The target was a carrier domain-containing protein from Paenibacillus, possibly a single domain of it: MMDSKIFEIIKDVVNSYLLELDQVVVIESEVIYGNNKIEYALSSDEYMASISILQNLTYDFFVLDIESETAIVSKTEQFKEIDELFCDLKVDIASFANFKK

The starting design was a 94-residue minibinder: SALEEAVEKMRRLLGTFKELTEDLDEEDREEAIEAAEEVVEEAEEAPPEGKEEALEEMVQIIQTFAEQQQDNLPPLAQLYFPALAYVRKRAIRA

The predicted pose of the binder on its target:
Amino acid sequence: MMDSKIFEIIKDVVNSYLLELDQVVVIESEVIYGNNKIEYALSSDEYMASISILQNLTYDFFVLDIESETAIVSKTEQFKEIDELFCDLKVDIASFANFKK
Amino acid sequence: SALEEAVEKMRRLLGTFKELTEDLDEEDREEAIEAAEEVVEEAEEAPPEGKEEALEEMVQIIQTFAEQQQDNLPPLAQLYFPALAYVRKRAIRA
Repeated sequence: MMDSKIFEIIKDVVNSYLLELDQVVVIESEVIYGNNKIEYALSSDEYMASISILQNLTYDFFVLDIESETAIVSKTEQFKEIDELFCDLKVDIASFANFKK
Repeated sequence: SALEEAVEKMRRLLGTFKELTEDLDEEDREEAIEAAEEVVEEAEEAPPEGKEEALEEMVQIIQTFAEQQQDNLPPLAQLYFPALAYVRKRAIRA
């Protein structure tokens, strides 16, 4: 489907976008599973987000409220083009950064 | 205390992780979950230094299991594994 270079592109997009944000979002982990998927765990205050992107552009985004121990966002989508995924990714990260108190 | 609250949160998060991973290979999953549950039970009774060590051990057990699954973890379960690590991290800083 896509080659392994897609994960390097995703890394560049995520890291560049986090630098653009006014609010602190910490990458707690970034893991590439072979040539299949890349996963992020992000933290901001009392919230934790999980982002998973597969080679076939399946995109999973979840947010857990650590205080209530409940998932408050649960989103799975499949994109045909990576640029569409990046648009959603940036919106979702920005939304996550604004989950506060 | 922050460590007592962390033990309670990690026990509940582990319970949810267990539910979300019911469809995985039962032998490997059952071993990891049982080991983690045993560690959290020890943490509940331990003094603070023991709680800190137990929480780290629980994270390592679940992290090892998650790494063995690679991309087989259900999407929502992926959230609860890193949440365990984050709860521990915050409790130690408190």

The site lay mainly on the target's β-strands, where M48, A49, F62 and L64, with I66 from a loop, formed a hydrophobic patch bordered by acidic residues such as E28, D45, E46 and E69. The binder laid helix 4 across this patch, while helix 1 approached target E69 and helix 3 approached target Y33, N36 and K37. All structures and effects described here came from computational prediction, and none was confirmed by experiment. Each mutant was built on, and compared with, the best design up to that point, called the incumbent. Substitutions always refer to the binder.

Q78L, in helix 4, was predicted to weaken binding. Leucine lay against target E39, as glutamine had, so the contacts did not explain the difference. A purely nonpolar side chain may have been a poorer neighbour for that carboxylate.

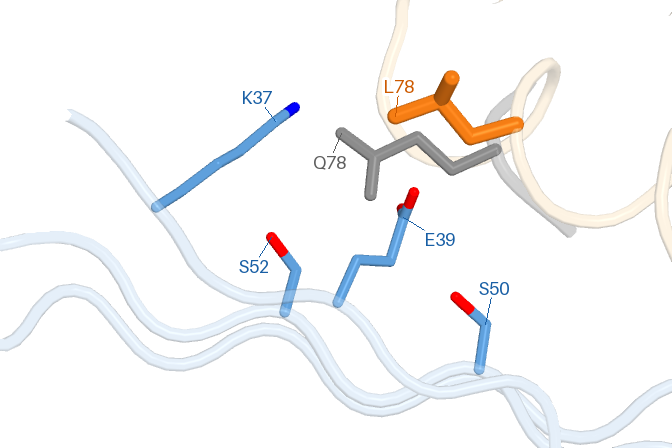
Q78L near target K37, E39, S50 and S52, with the old side chain in gray, the new one in orange and target residues in blue. Dashes in these pictures mark polar contacts in a single prediction; only those that persist from model to model count as bonds in the text.

P82D+V87A was predicted to be strongly deleterious. In helix 4, P82 had rested on target A41 and V87 on target I66, but the mutant could not be placed reliably. Putting a charge beside a small nonpolar residue and trimming a hydrophobic contact could each have been costly, and their effects were not separated.

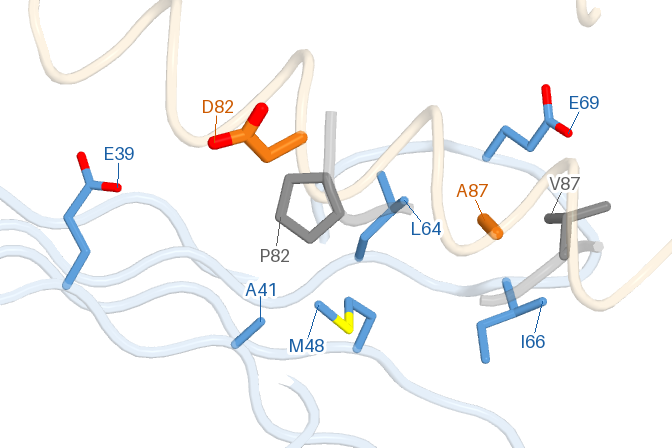
P82D+V87A with target A41, M48, L64 and I66.

For R12Q+D71W, the predicted effect was deleterious. In helix 1, R12 had formed a salt bridge with target E69, whereas glutamine made no persistent contact. In helix 3, D71 had hydrogen-bonded to target N36 and touched K37, whereas tryptophan leaned on Y33. The binder also sat differently, so the loss could not be assigned to either substitution.

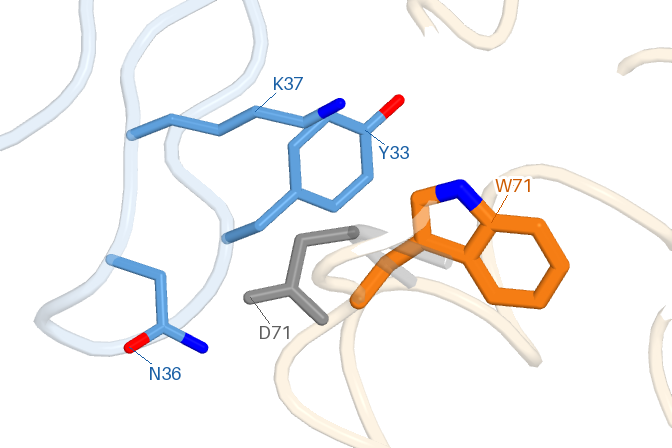
The D71W substitution with target Y33, N36 and K37.

L79H was predicted to weaken binding greatly. L79 of helix 4 had occupied the middle of the patch, among target M48, A49, S50, F62 and L64, and with histidine the binding mode became uncertain. A flat, polar ring was probably ill suited to this largely nonpolar seat.

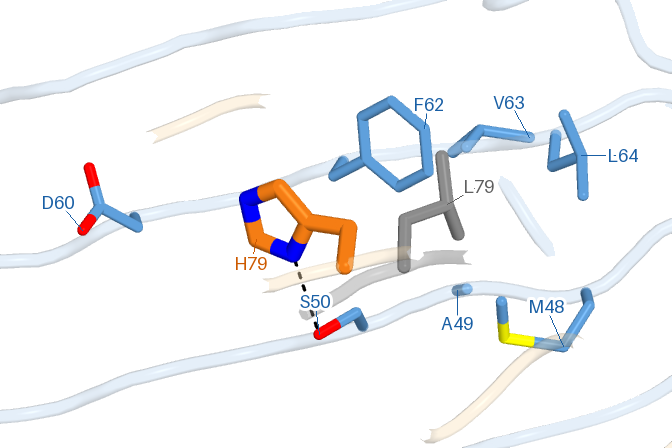
L79H with target M48, A49, S50, F62 and L64.

A large predicted loss of binding followed P75M. The proline, early in helix 4, had lain against target F62, and the mutant yielded no dependable arrangement. Methionine is also hydrophobic, so the compact shape of proline or its constraint on the backbone may have been what mattered.

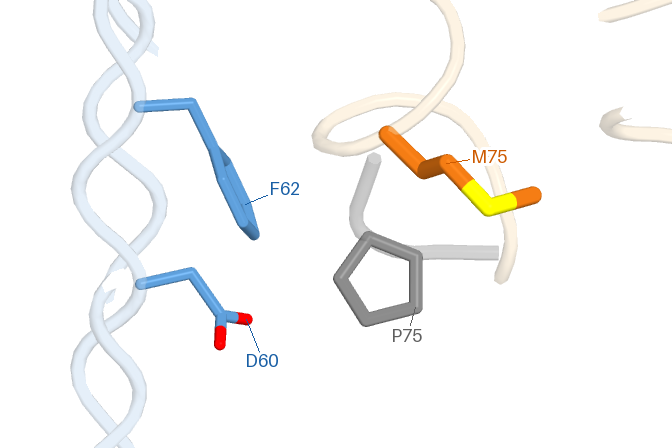
P75M, overlaid on the earlier design's pose, with target D60 and F62.

Y86F, in helix 4, was predicted to be deleterious. The tyrosine had contacted target S43, M48 and I66 and hydrogen-bonded to the backbone of D45; the mutant's position on the target was unresolved. Phenylalanine lacks only the hydroxyl, which suggested that this hydrogen bond helped to anchor the helix.

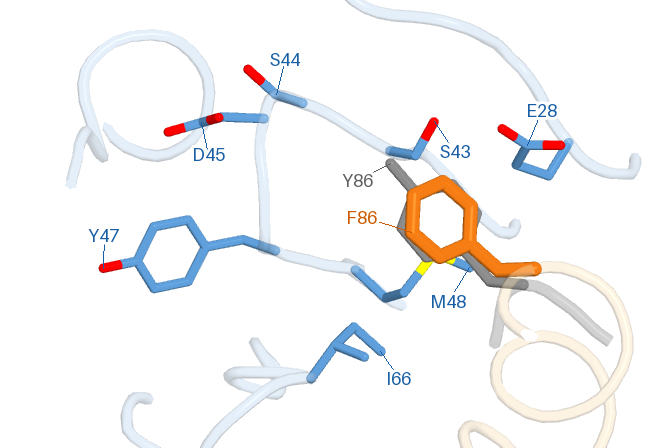
Y86F with target S43, D45, M48 and I66.

V87I was predicted to weaken binding sharply. Valine had met target I66, but no trustworthy complex emerged with isoleucine. The added carbon may have crowded a close fit, although the contacts could not establish this.

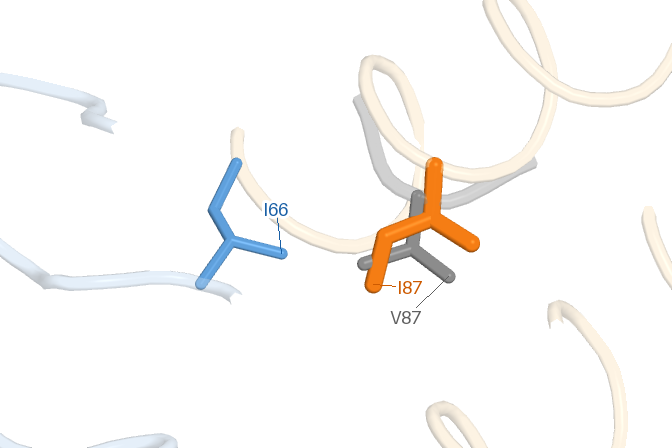
V87I beside target I66.

L76E, in helix 4, was predicted to strengthen binding and became the incumbent. Glutamate lay against target F62 as leucine had, while binder R90 exchanged its salt bridge with target E46 for one with E67. The local contacts offered no clear explanation. Possibly the position was exposed enough for glutamate's methylene groups to cover the ring while its charge stayed in water.

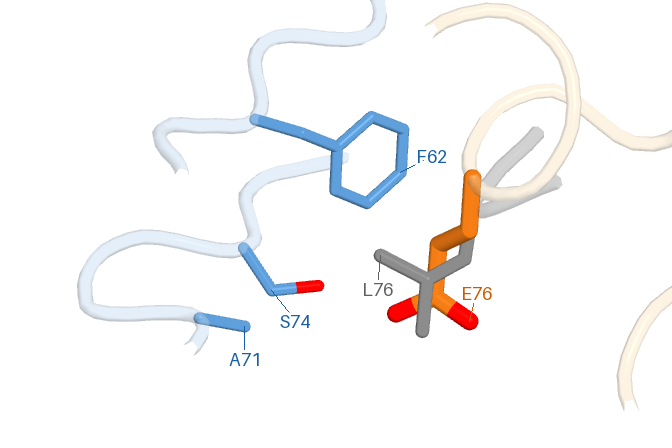
L76E with target F62, A71 and S74.

L13N+E76D was predicted to be highly deleterious. L13 of helix 1 had only grazed target L64, and E76 had lain on target F62; the mutant's placement was unreliable. Asparagine may have disturbed nonpolar packing around helix 1, and aspartate is shorter and less favorable in a helix than glutamate, but neither was tested alone.

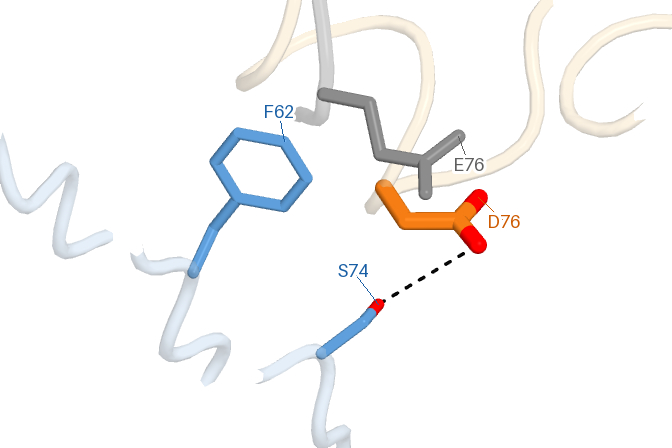
The E76D substitution with target F62 and S74.

With L79Y, predicted binding weakened severely. Leucine had been nestled among target M48, A49, S50 and L64, whereas tyrosine gave no credible binding mode. Together with the histidine result, this suggested that the seat could not accommodate a rigid ring bearing a polar group.

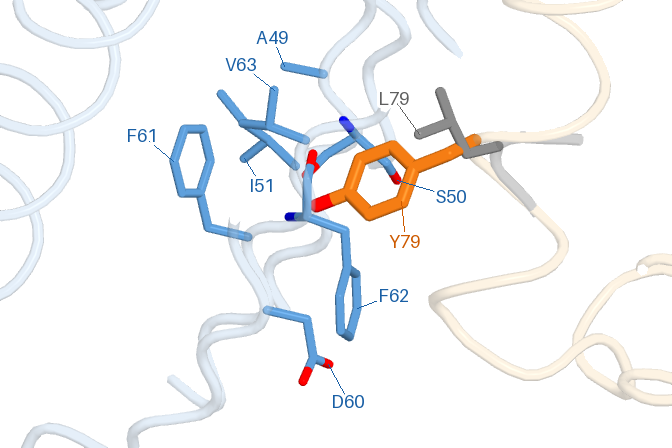
L79Y, overlaid on the earlier design's pose, with target A49, S50, D60 and F62.

L79V was predicted to be beneficial and was carried forward alongside L76E. Valine kept the contacts with target M48, A49, S50 and L64. Helix 1 also gained packing, with K9 against target I66 and L13 against target E69. A smaller aliphatic side chain may have let the binder settle closer, consistent with the poor showing of both rings.

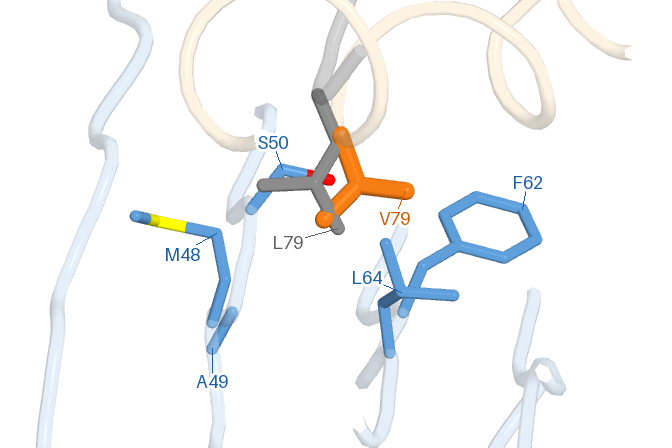
L79V with target M48, A49, S50, F62 and L64.

Y86F+R90K, both in helix 4, was predicted to weaken binding substantially. Phenylalanine still touched target E28, S43, M48 and I66 but lost tyrosine's packing and backbone hydrogen bond with D45. R90 had also bonded to that backbone, formed salt bridges with target D45 and E67, and lain against E46; lysine made only a salt bridge with E46. Binder V87 lost contact with target I66 as well. Releasing the D45 loop from both positions at once was a plausible cause.

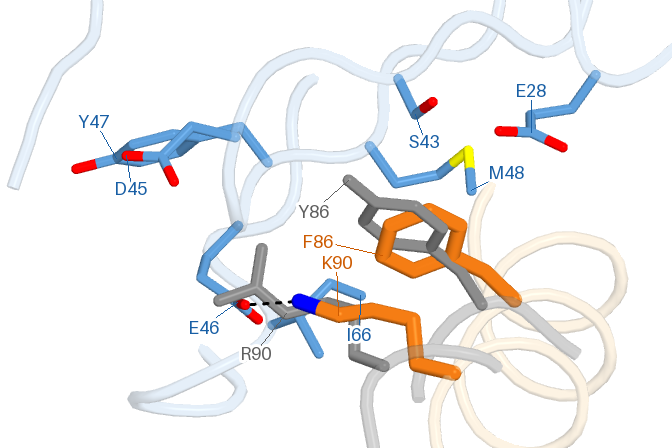
Y86F+R90K with target E28, S43, D45, E46, M48 and I66.

Q70H+Q78S was predicted to strengthen binding, and both substitutions joined the incumbent. In helix 3, histidine retained glutamine's contact with target Y33 and added packing and a backbone hydrogen bond with K37. At position 78, serine gave up the contact with target E39 and hydrogen-bonded to S50. A small polar partner may have suited that spot, where leucine had fared poorly, but the gain could have come from either substitution or both.

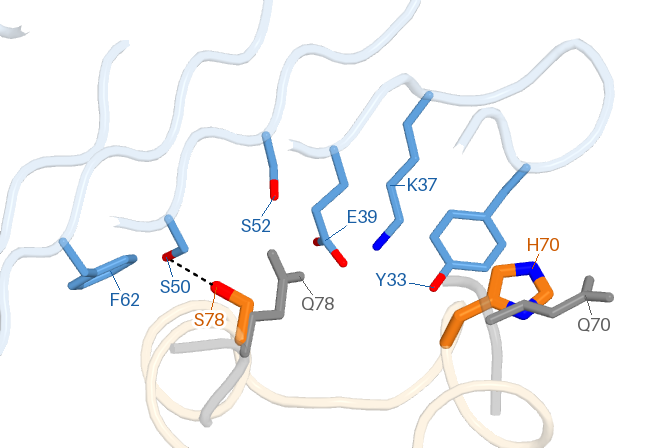
Q70H+Q78S with target Y33, K37, E39 and S50.

A83G, in helix 4, was predicted to be markedly deleterious. Both alanine and glycine merely brushed target M48, L64 and I66. Elsewhere, binder K9 lost its packing on target I66, Y86 its packing on E28, and R90 its salt bridge with D45. Glycine's flexibility, or the gap left by the methyl group, may have unsettled the helix that carried most of the interface.

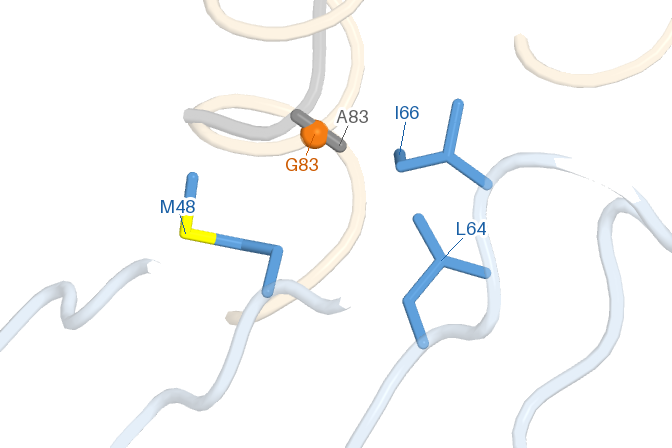
A83G with target M48, L64 and I66.

Q60E+R90K was predicted to be roughly neutral and was not retained. Position 60, in helix 3, had no lasting target contact with either side chain. Lysine at position 90 preserved the hydrogen bond to the backbone of target D45 and formed a salt bridge with E46 in place of D45. Either basic residue therefore seemed workable here with Y86 present, although R90K was never tested alone.

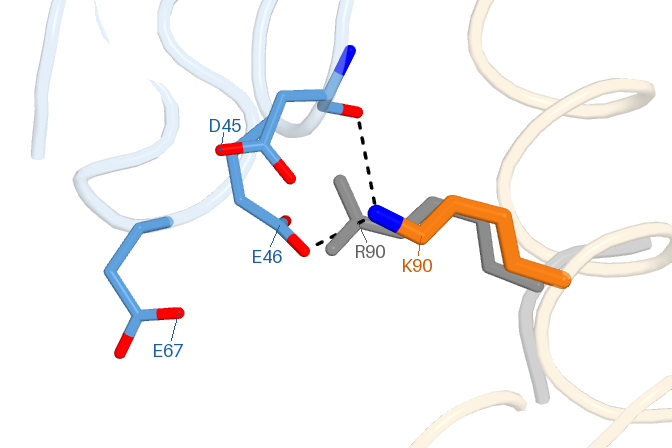
The R90K substitution with target D45, E46 and E67.

R12M was predicted to weaken binding. Methionine still lay against target E69 but could not form arginine's salt bridge. Binder R90 also switched its salt bridge from target D45 to E46 and lost its packing on E46. As with the mutant containing R12Q, the result suggested that a positive charge opposite E69 was useful.

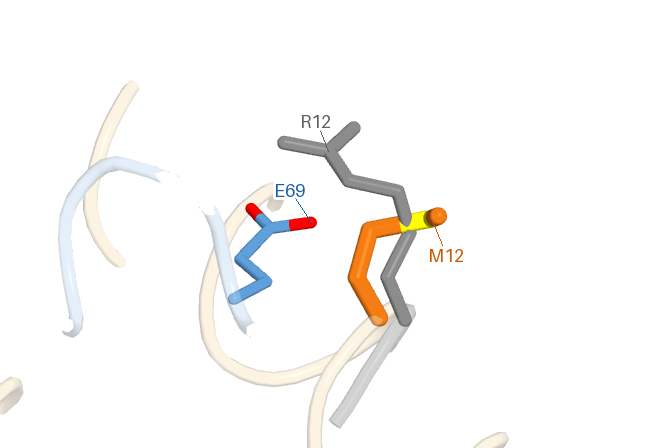
R12M beside target E69.

The best design overall carried Q70H+L76E+Q78S+L79V. Its interface was modelled with confidence, and it was predicted to bind far better than the starting design: SALEEAVEKMRRLLGTFKELTEDLDEEDREEAIEAAEEVVEEAEEAPPEGKEEALEEMVQIIQTFAEQQHDNLPPEASVYFPALAYVRKRAIRA

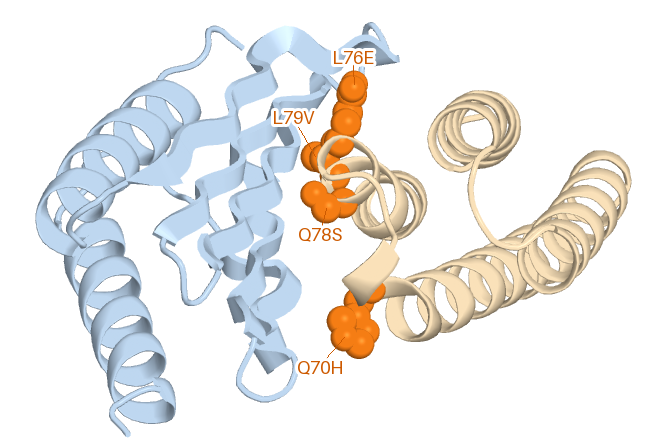
The final complex, with the target in pale blue, the binder in pale orange and side chains that differ from the start as orange spheres.

Taken together, the predictions favored a closely fitting helix 4 with compact side chains over the target's hydrophobic patch. Binder position 79 did best with valine, and worse with leucine, while histidine and tyrosine were strongly disfavored. Proline was preferred to methionine at 75, alanine to glycine at 83, and valine to isoleucine at 87. P82 remained on target A41, although it was changed only as part of a pair.

Around the patch, the predictions favored polar partners: tyrosine at binder position 86 to hydrogen-bond to the backbone of target D45, arginine or possibly lysine at 90 for the same acidic loop, and arginine at 12 opposite target E69. Glutamate outperformed leucine at 76, and histidine at 70 with serine at 78 was favorable as a pair. The untested salt bridges from binder K9 to target E69 and from binder K89 to target E28 fitted the same pattern. The changes to avoid, according to the predictions, were extra bulk over the patch, glycine within helix 4, and nonpolar replacements for the polar groups facing the target's acidic rim.